# Minibinder variants against a bacterial SDR oxidoreductase

The target is a bacterial SDR family NAD(P)-dependent oxidoreductase.

Target sequence: MAKVMITGIGGGFGRPTALALLEKGHAVAGSVRNRQGRNAGTVAELEAAGARIVELDITETASTEVGVAEANAALGGLDVLFNNAGIGSYGIQELMSPEDMARVFDVNVMGVQRVMRAALPHMRAQGAGTVLYTSSLIGRIATPFYGTYSASKWALEAIAECYRTELSGFGIERMLDLNA

Starting binder: FKELVEKMGANSEEDKLKFVDILKDLSAEEMMKIVDALPEEKAELFLYANMYLSEYYFAKGDQEKMKSLYDVLYYATEKFGLSTFLDIQEENSY

Structure prediction before any mutation:
Amino acid sequence: MAKVMITGIGGGFGRPTALALLEKGHAVAGSVRNRQGRNAGTVAELEAAGARIVELDITETASTEVGVAEANAALGGLDVLFNNAGIGSYGIQELMSPEDMARVFDVNVMGVQRVMRAALPHMRAQGAGTVLYTSSLIGRIATPFYGTYSASKWALEAIAECYRTELSGFGIERMLDLNA
Amino acid sequence: FKELVEKMGANSEEDKLKFVDILKDLSAEEMMKIVDALPEEKAELFLYANMYLSEYYFAKGDQEKMKSLYDVLYYATEKFGLSTFLDIQEENSY
């Protein structure tokens, strides 16, 4: 039995992954930005399946710290962190405003960094952990009209590689990429 | 073009694929006429159709169709002010 936290658990990849882990007898906690509104149905389904749902806005440091601490407490530890929360973008890069690019990066890059900074102290105290990132083929190949999205995923790949080498001595074993 | 836009409910993956089928053989000029008739609330459907077409033509190496998609997307973006990103995941889950 592994203790797994999934950010953005209600999204396209997160929900099926959570259900599969629960079916195999793993403990799952997941984050949504808001339990009510568009997430309410998905939250109810995942809770009925045995998941623990926390509110966590990845763009807010305080919310991220609280949400990660709540997930860690609900699970009784944190064996696996899936960095799955993210948003896409599509459009002509020439017309992509710097402000919209910043929004994409604040979720896909800075938001993941906020989660990592909140979670790694728990994993280092345990002396063990695994960190996974949701990725896609677009994050390795710059596809037309996906320039900002691709750039955000390339940044994650670089950061994940640094974490893999830096954290190996703490019993935080692997930074694995999942293709979406 | 107005009748075509009205028939597209814009709510399902099936509707998106039907829109792609209609658009795939149109010229850039014909697609721009569709953009002109397109109400703002259906701009997202048009962008999803362009996503599928761009992936298709990119995989085929069809540079002329990619140039046409660029011109059409440029035109649509200026009409709707769509310098913003789209959430291409099933939901905005952050």

All structures and binding outcomes here are computed, and none is measured.

## 1. Binder Tyr70 and Ser83

Mutating tyrosine 70 to glutamine and serine 83 to isoleucine is predicted to leave binding about as it is. Gln70 still touches target Phe145 but loses target Ile92 and a hydrogen bond to target Glu94, while Ile83 cannot keep serine's bond to target Asp100. Both bonds therefore seem dispensable. The starting design remains the reference, meaning the best so far.

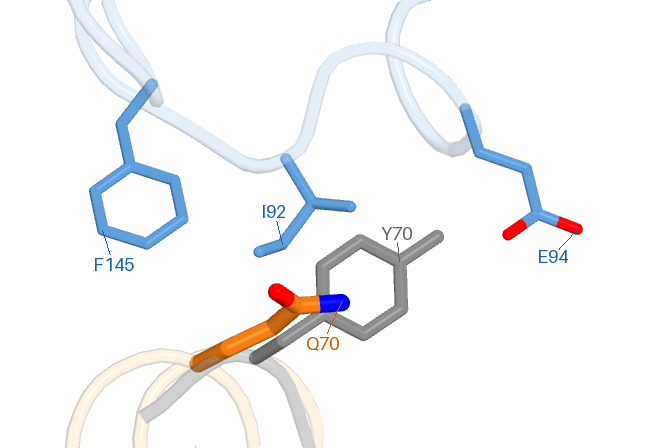
Tyrosine 70 to glutamine near target Ile92, Glu94 and Phe145, with the old side chain gray, the new one orange and target residues blue. Each close-up shows one of several predicted models, with close polar atoms joined by dashes; only those that persist from model to model count as bonds in the text.

## 2. Binder Leu69 and Tyr94

With leucine 69 to tyrosine and tyrosine 94 to glutamine, estimated affinity is lower than the reference's. No reliable pose emerges, so any explanation is tentative. Leu69 only grazed the target, whereas the terminal Tyr94 hydrogen-bonded to target Arg33 and lay against Ile58, Thr59, Ile87 and Val107, making its ring the likelier loss.

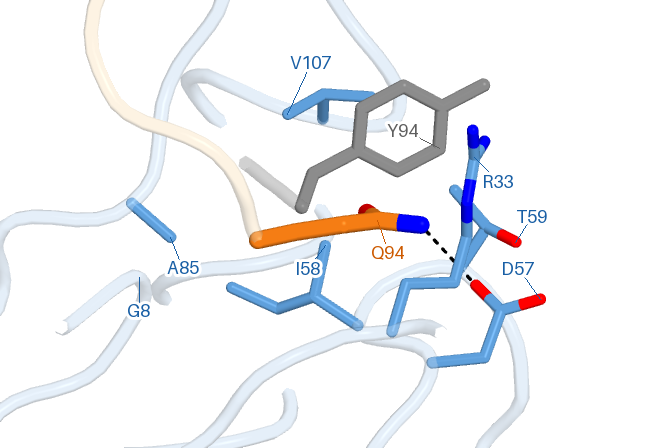
Tyrosine 94 to glutamine, with target Arg33, Ile58, Thr59 and Val107.

## 3. Binder Asn50 and Tyr75

Predicted affinity for asparagine 50 to histidine with tyrosine 75 to proline: a large improvement. In helix 4, His50 keeps the backbone hydrogen bond to target Tyr90, adds a second bond to it and reaches target Phe145. A polar ring plausibly suits these aromatic neighbors.

Position 75 makes no lasting contact, but proline could reshape helix 5, so the credit cannot be divided. The pose shifts, and binder Asp87 gains a salt bridge to target Arg103. This variant becomes the reference.

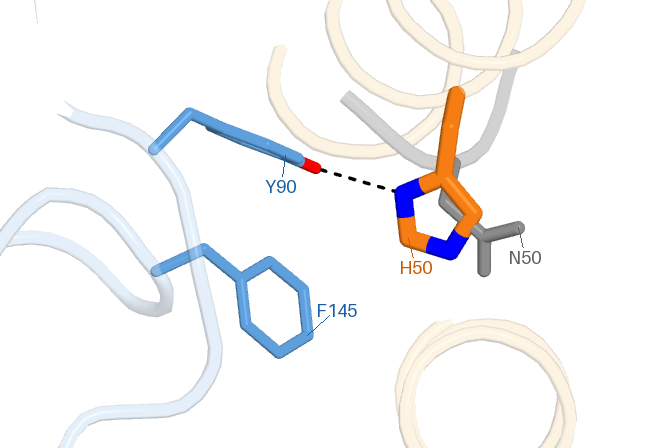
Asparagine 50 to histidine, with target Tyr90 and Phe145.

## 4. Binder His50 and Ser93

Histidine 50 to methionine with serine 93 to tryptophan is expected to weaken binding greatly. Met50 lacks the extra bond to target Tyr90 and the contact with Phe145. Trp93 finds target Ile87, Gly88 and Tyr149, but the pose moves and binder Tyr94 leaves target Ile58. Either the missing histidine or the added bulk could be responsible.

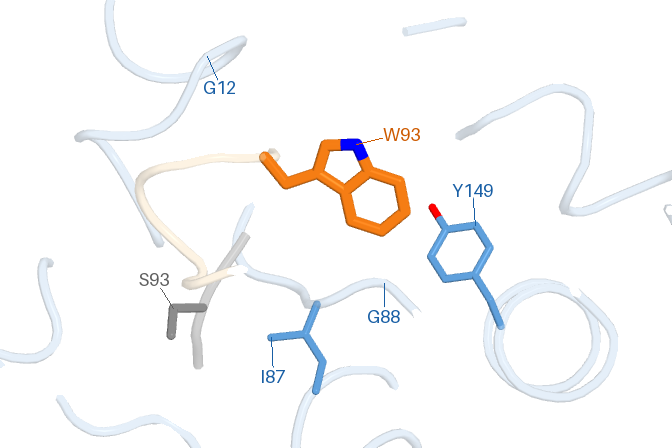
Serine 93 to tryptophan near target Ile87, Gly88 and Tyr149, with the old binder laid onto the new pose.

## 5. Binder Tyr70 and Asn92

The variant with tyrosine 70 to tryptophan and asparagine 92 to threonine has a far lower estimated affinity than the reference. Trp70 keeps target Ile92, but both it and binder His50 lose target Phe145, suggesting that the larger ring fits poorly. Thr92, like asparagine, only brushes target Gly11, though it may contribute.

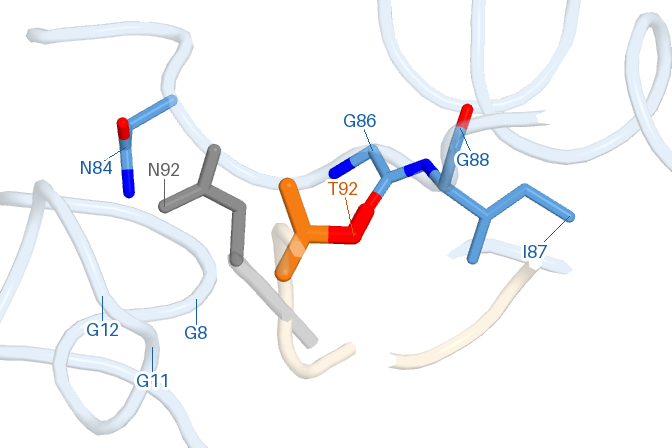
Asparagine 92 to threonine, with target Gly8, Gly11 and Gly12.

## 6. Binder Leu73, Glu91 and Tyr94

Computed affinity for leucine 73 to alanine, glutamate 91 to aspartate and tyrosine 94 to alanine: a steep decline. Ala73 retains target Ile92 but no longer reaches Gly91 or Phase-adjacent aromatic Phe145. Ala94 makes only backbone bonds, giving up the packing on target Arg33, Thr59 and Val107. Asp91 gains a salt bridge to target Arg33, apparently too little to offset two truncated side chains.

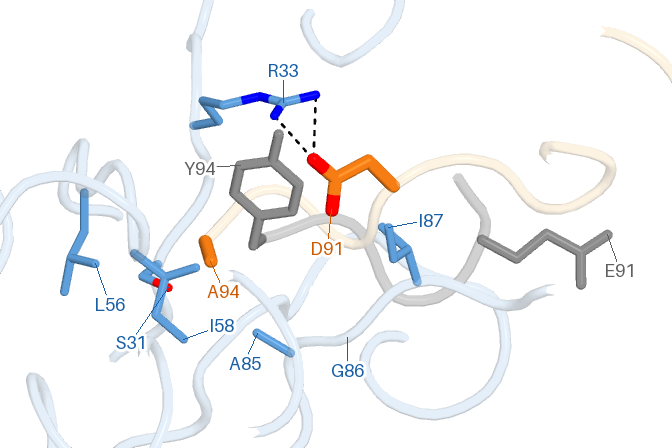
Tyrosine 94 to alanine and glutamate 91 to aspartate, with target Arg33, Ile58 and Ile87.

## 7. Binder Leu86, Asp87 and Tyr94

Changing leucine 86 to alanine, aspartate 87 to alanine and tyrosine 94 to valine weakens predicted binding. In helix 6, Leu86 rested on target Ser89, Asp100 and Arg103, and Asp87 paired with that arginine. The alanines keep almost none of this, and Val94 holds no stable contact in the shifted pose. Any of these losses could matter.

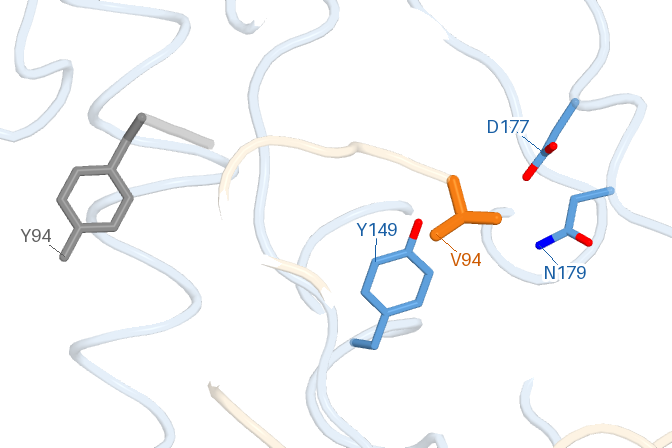
Tyrosine 94 to valine near target Tyr149, Asp177 and Asn179, with the old binder laid onto the new pose.

## 8. Binder Glu78, Leu82 and Glu91

With glutamate 78 to lysine, leucine 82 to glutamine and glutamate 91 to aspartate, estimated affinity is higher than the reference's. Gln82 stays on target Met96, gives up Asp100 and hydrogen-bonds to the backbone of target Tyr90, which leucine's side chain cannot do. Where Glu91 hardly met target Arg38, Asp91 forms a salt bridge and a backbone hydrogen bond with it. Lys78 only skims target Leu95.

The new polar contacts probably explain the gain, though none is tested alone. All three mutations pass into the new reference.

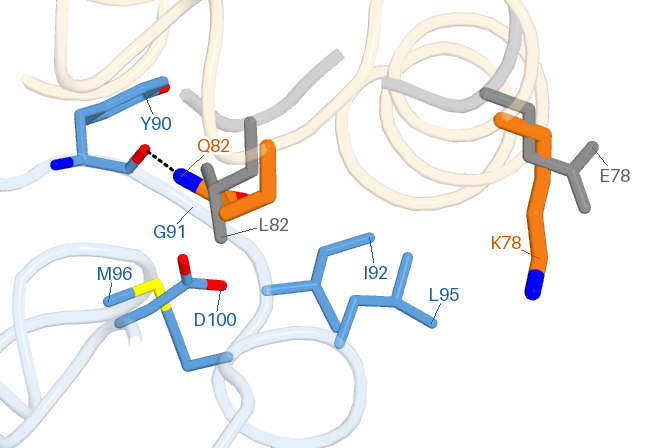
Leucine 82 to glutamine and glutamate 78 to lysine, with target Tyr90, Leu95 and Met96.

## 9. Binder His50 and Asp91

Predicted affinity for histidine 50 to asparagine with aspartate 91 to glutamate: a large decline. Both restore starting residues. Asn50 loses the second bond to target Tyr90 and the contact with Phe145, while Glu91 keeps its backbone bond to target Arg38 but not the salt bridge. This supports the value of the His50 and Asp91 pair without separating them.

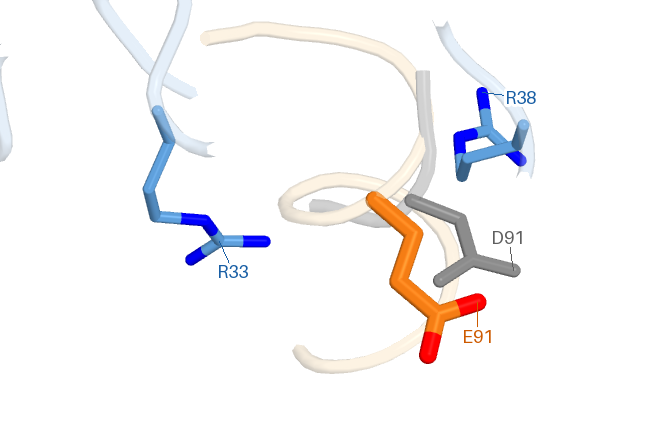
Aspartate 91 to glutamate, with target Arg33 and Arg38.

## 10. Binder Phe85, Asp91 and Ser93

Together, phenylalanine 85 to tyrosine, aspartate 91 to glutamate and serine 93 to isoleucine are modelled to weaken binding. Position 85 stays marginal. Glu91 keeps the salt bridge to target Arg38 this time but loses the backbone bond. Ile93 adds target Gly86 while binder Tyr94 loses target Ala85, so larger residues may unsettle the tail.

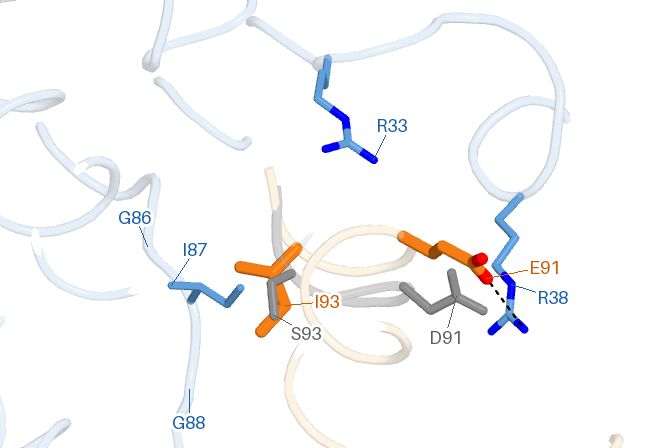
Serine 93 to isoleucine and aspartate 91 to glutamate, with target Arg38, Gly86 and Ile87.

## 11. Binder Met66, Glu90 and Asp91

The variant with methionine 66 to glutamine, glutamate 90 to aspartate and aspartate 91 to glutamate is estimated to bind far more weakly than the reference. Gln66 still meets target Pro144. Asp90 loses the salt bridges to target Arg33 and Arg103, and Glu91 scarcely reaches target Arg38. The charges are unchanged, so side-chain length seems important at these neighboring acids.

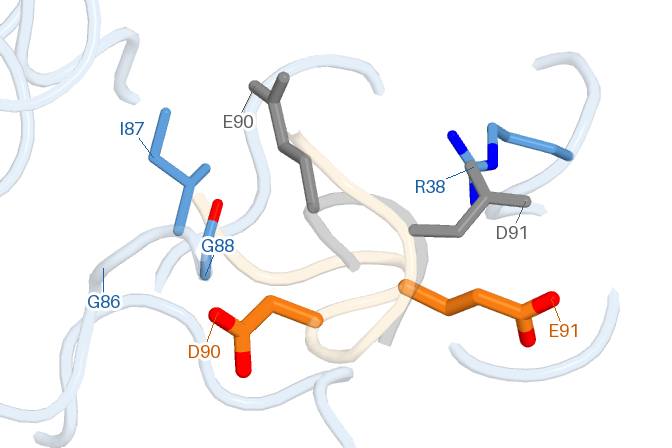
Glutamate 90 to aspartate and aspartate 91 to glutamate near target Arg38 and Ile87, with the old binder laid onto the new pose.

## 12. Binder Leu73, Leu86 and Glu90

Expected affinity for leucine 73 to phenylalanine, leucine 86 to histidine and glutamate 90 to lysine: a sharp decline. Phe73 keeps leucine's contacts and adds target Gly91, but binder Gln82 loses target Tyr90 and Met96. His86 retains only target Arg103. Lys90 replaces an acid that bridged two target arginines and makes no lasting contact, so charge repulsion is a plausible contributor.

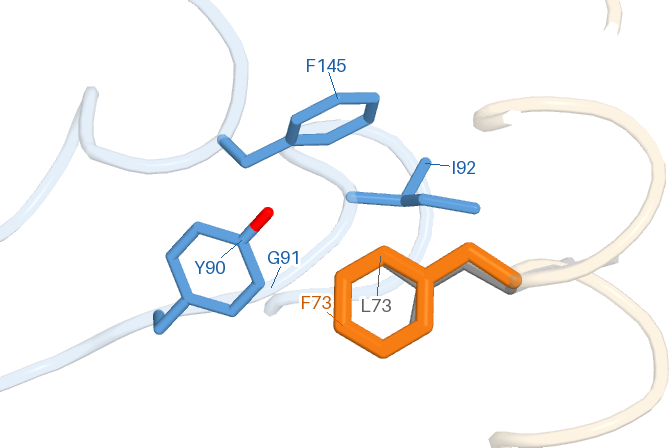
Leucine 73 to phenylalanine, with target Tyr90, Gly91, Ile92 and Phe145.

## 13. Binder Ser27, Met32 and Glu41

Serine 27 to aspartate, methionine 32 to asparagine and glutamate 41 to lysine leave predicted binding essentially unchanged. These positions, in two loops and helix 3, have no stable target contact before or after, which probably explains the tolerance. The reference stays as it is.

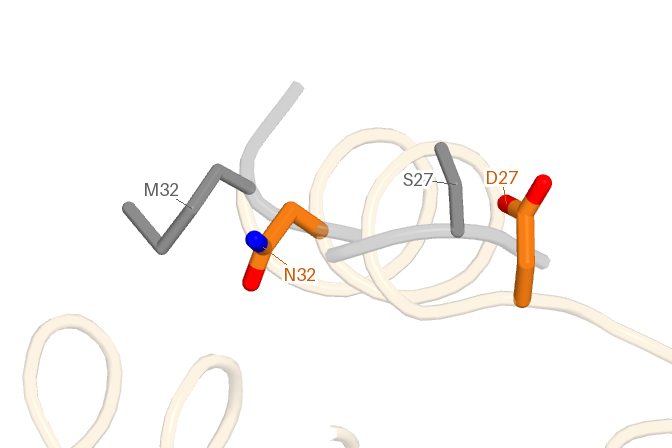
Serine 27 to aspartate and methionine 32 to asparagine, with no target residue close enough to draw.

## 14. Binder Met66, Phe85 and Asn92

With methionine 66 to phenylalanine, phenylalanine 85 to lysine and asparagine 92 to aspartate, estimated affinity falls far below the reference's. Phe66 adds target Phe145 to its Pro144 contact, while Lys85 and Asp92 touch the target only lightly. The pose shifts, and binder His50 loses both hydrogen bonds to target Tyr90. That may be the cost, though the mutation behind it is unclear.

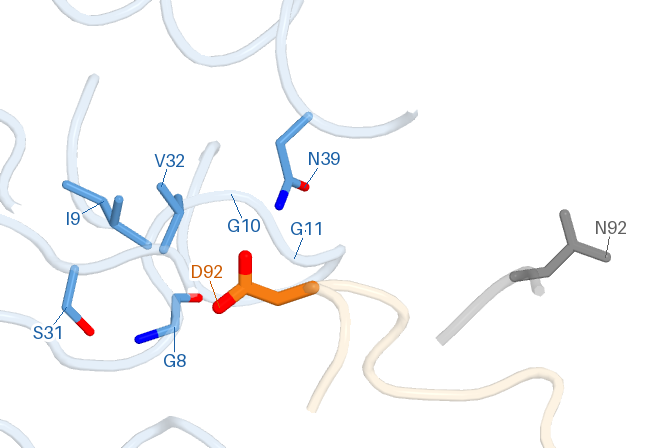
Asparagine 92 to aspartate near target Gly10, Gly11 and Asn39, with the old binder laid onto the new pose.

## 15. Binder Phe58, Gln82 and Glu90

Computed affinity for phenylalanine 58 to threonine, glutamine 82 to valine and glutamate 90 to isoleucine: a large decline. Thr58 gives up most of the ring's packing on target Thr143 and Pro144. Val82 meets target Leu95 but loses the backbone of Tyr90, and Ile90 keeps target Ile87 without either salt bridge. Nonpolar contact seems a poor substitute for these polar links.

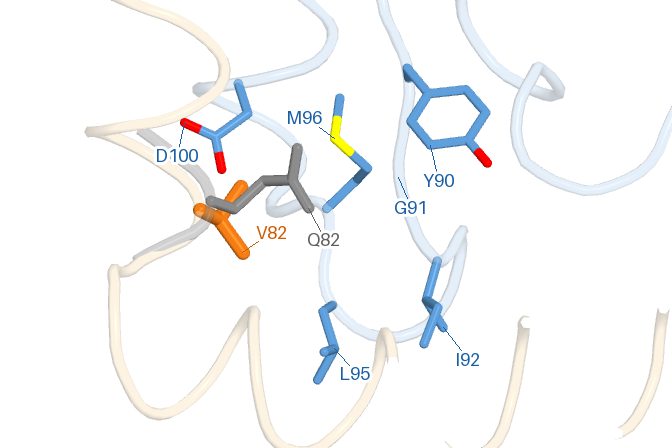
Glutamine 82 to valine, with target Tyr90, Leu95 and Met96.

## 16. Binder Lys24 and Tyr48

Lysine 24 to leucine with tyrosine 48 to arginine is predicted to weaken binding severely. Neither original residue holds a stable target contact, and the variant has no dependable pose, so contacts do not explain the result. An effect on the binder's own fold is possible.

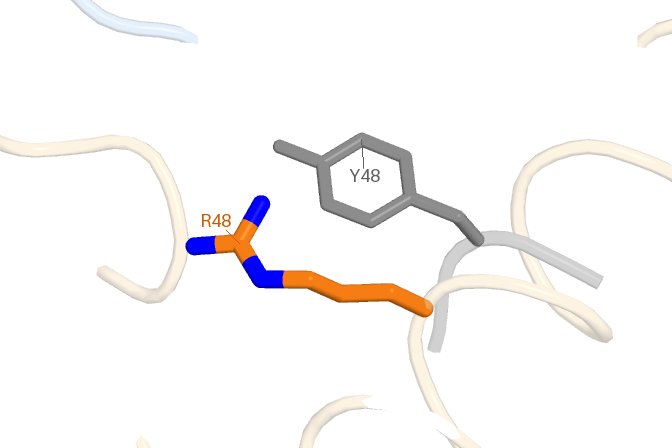
Tyrosine 48 to arginine, with the variant laid onto the reference pose and no target residue close enough to draw.

## 17. Binder His50, Asp91 and Ser93

The variant with histidine 50 to arginine, aspartate 91 to glutamate and serine 93 to aspartate has a much lower estimated affinity than the reference. Its pose is too uncertain to yield contacts. It replaces the residues that held target Tyr90, Phe145 and Arg38 and adds a charge where serine met target Ile87, any of which might hurt.

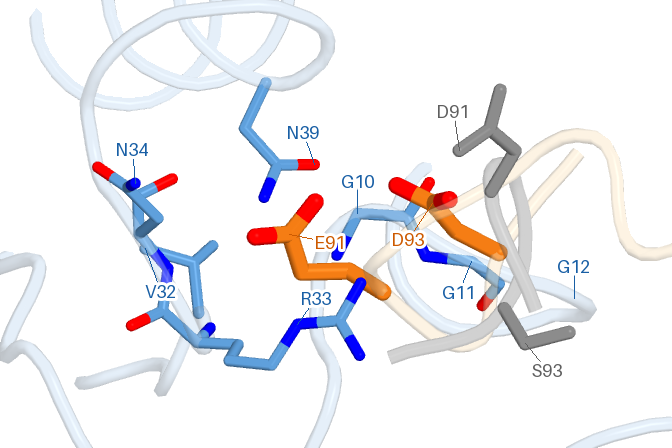
Serine 93 to aspartate and aspartate 91 to glutamate near target Gly11, Arg33 and Asn39, with the variant laid onto the reference pose.

## 18. Binder Lys24 and Asp62

Predicted affinity for lysine 24 to leucine with aspartate 62 to asparagine: a steep decline. Neither position engages the target, yet the pose shifts and binder His50 loses its bonds to target Tyr90. Leu24, in helix 2, also appears in variant 16, which suggests an indirect effect, though it is never tested alone.

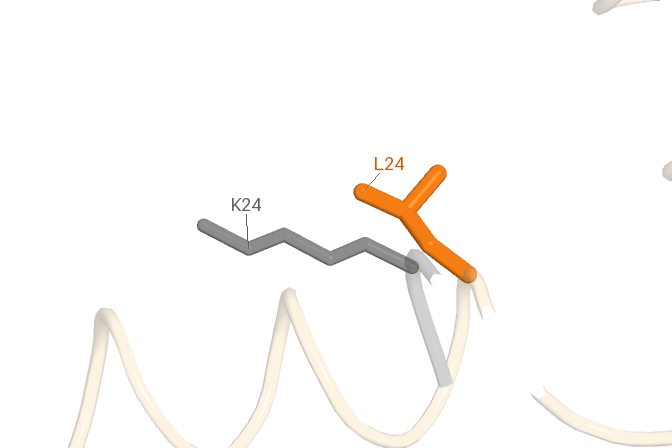
Lysine 24 to leucine, with the old binder laid onto the new pose and no target residue close enough to draw.

## What the predictions favor

The best design is variant 8, carrying His50, Pro75, Lys78, Gln82 and Asp91. It has a confidently modelled interface and is predicted to bind far better than the starting design.

Final binder: FKELVEKMGANSEEDKLKFVDILKDLSAEEMMKIVDALPEEKAELFLYAHMYLSEYYFAKGDQEKMKSLYDVLYPATKKFGQSTFLDIQEDNSY

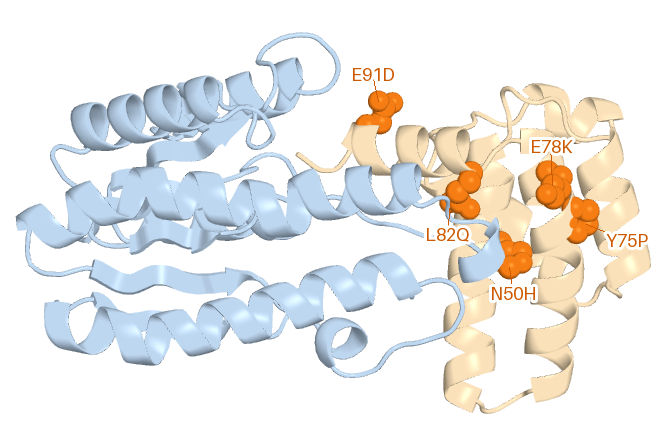
The whole final complex, with the target pale blue, the binder pale orange and side chains that differ from the start as orange spheres.

Around target Tyr90 and Phe145, the predictions favor histidine at binder position 50, offering both a ring and hydrogen bonding, and glutamine at 82 to reach the target backbone. Binder Phe58, Met66, Tyr70 and Leu73 supply the nonpolar packing on target Ile92 and Thr143 to Phe145, although the hydrogen bond from position 70 appears optional.

The target's arginines favor acids of particular lengths: binder Asp87 for Arg103, Glu90 for Arg33 and Arg103, and Asp91 for Arg38. Alongside them, the preferred binder residues are leucine at 86, a small serine at 93 and tyrosine at 94, whose ring lies against target Arg33 and Val107.

Because the mutations come in groups, these preferences are inferences. They argue against replacing His50, shrinking Leu73 or Tyr94, enlarging Ser93, and altering the length or charge of the acids at 90 and 91. Distant positions also call for care: changes at 27, 32 and 41 are tolerated, but both variants carrying Leu24 are predicted to bind far worse.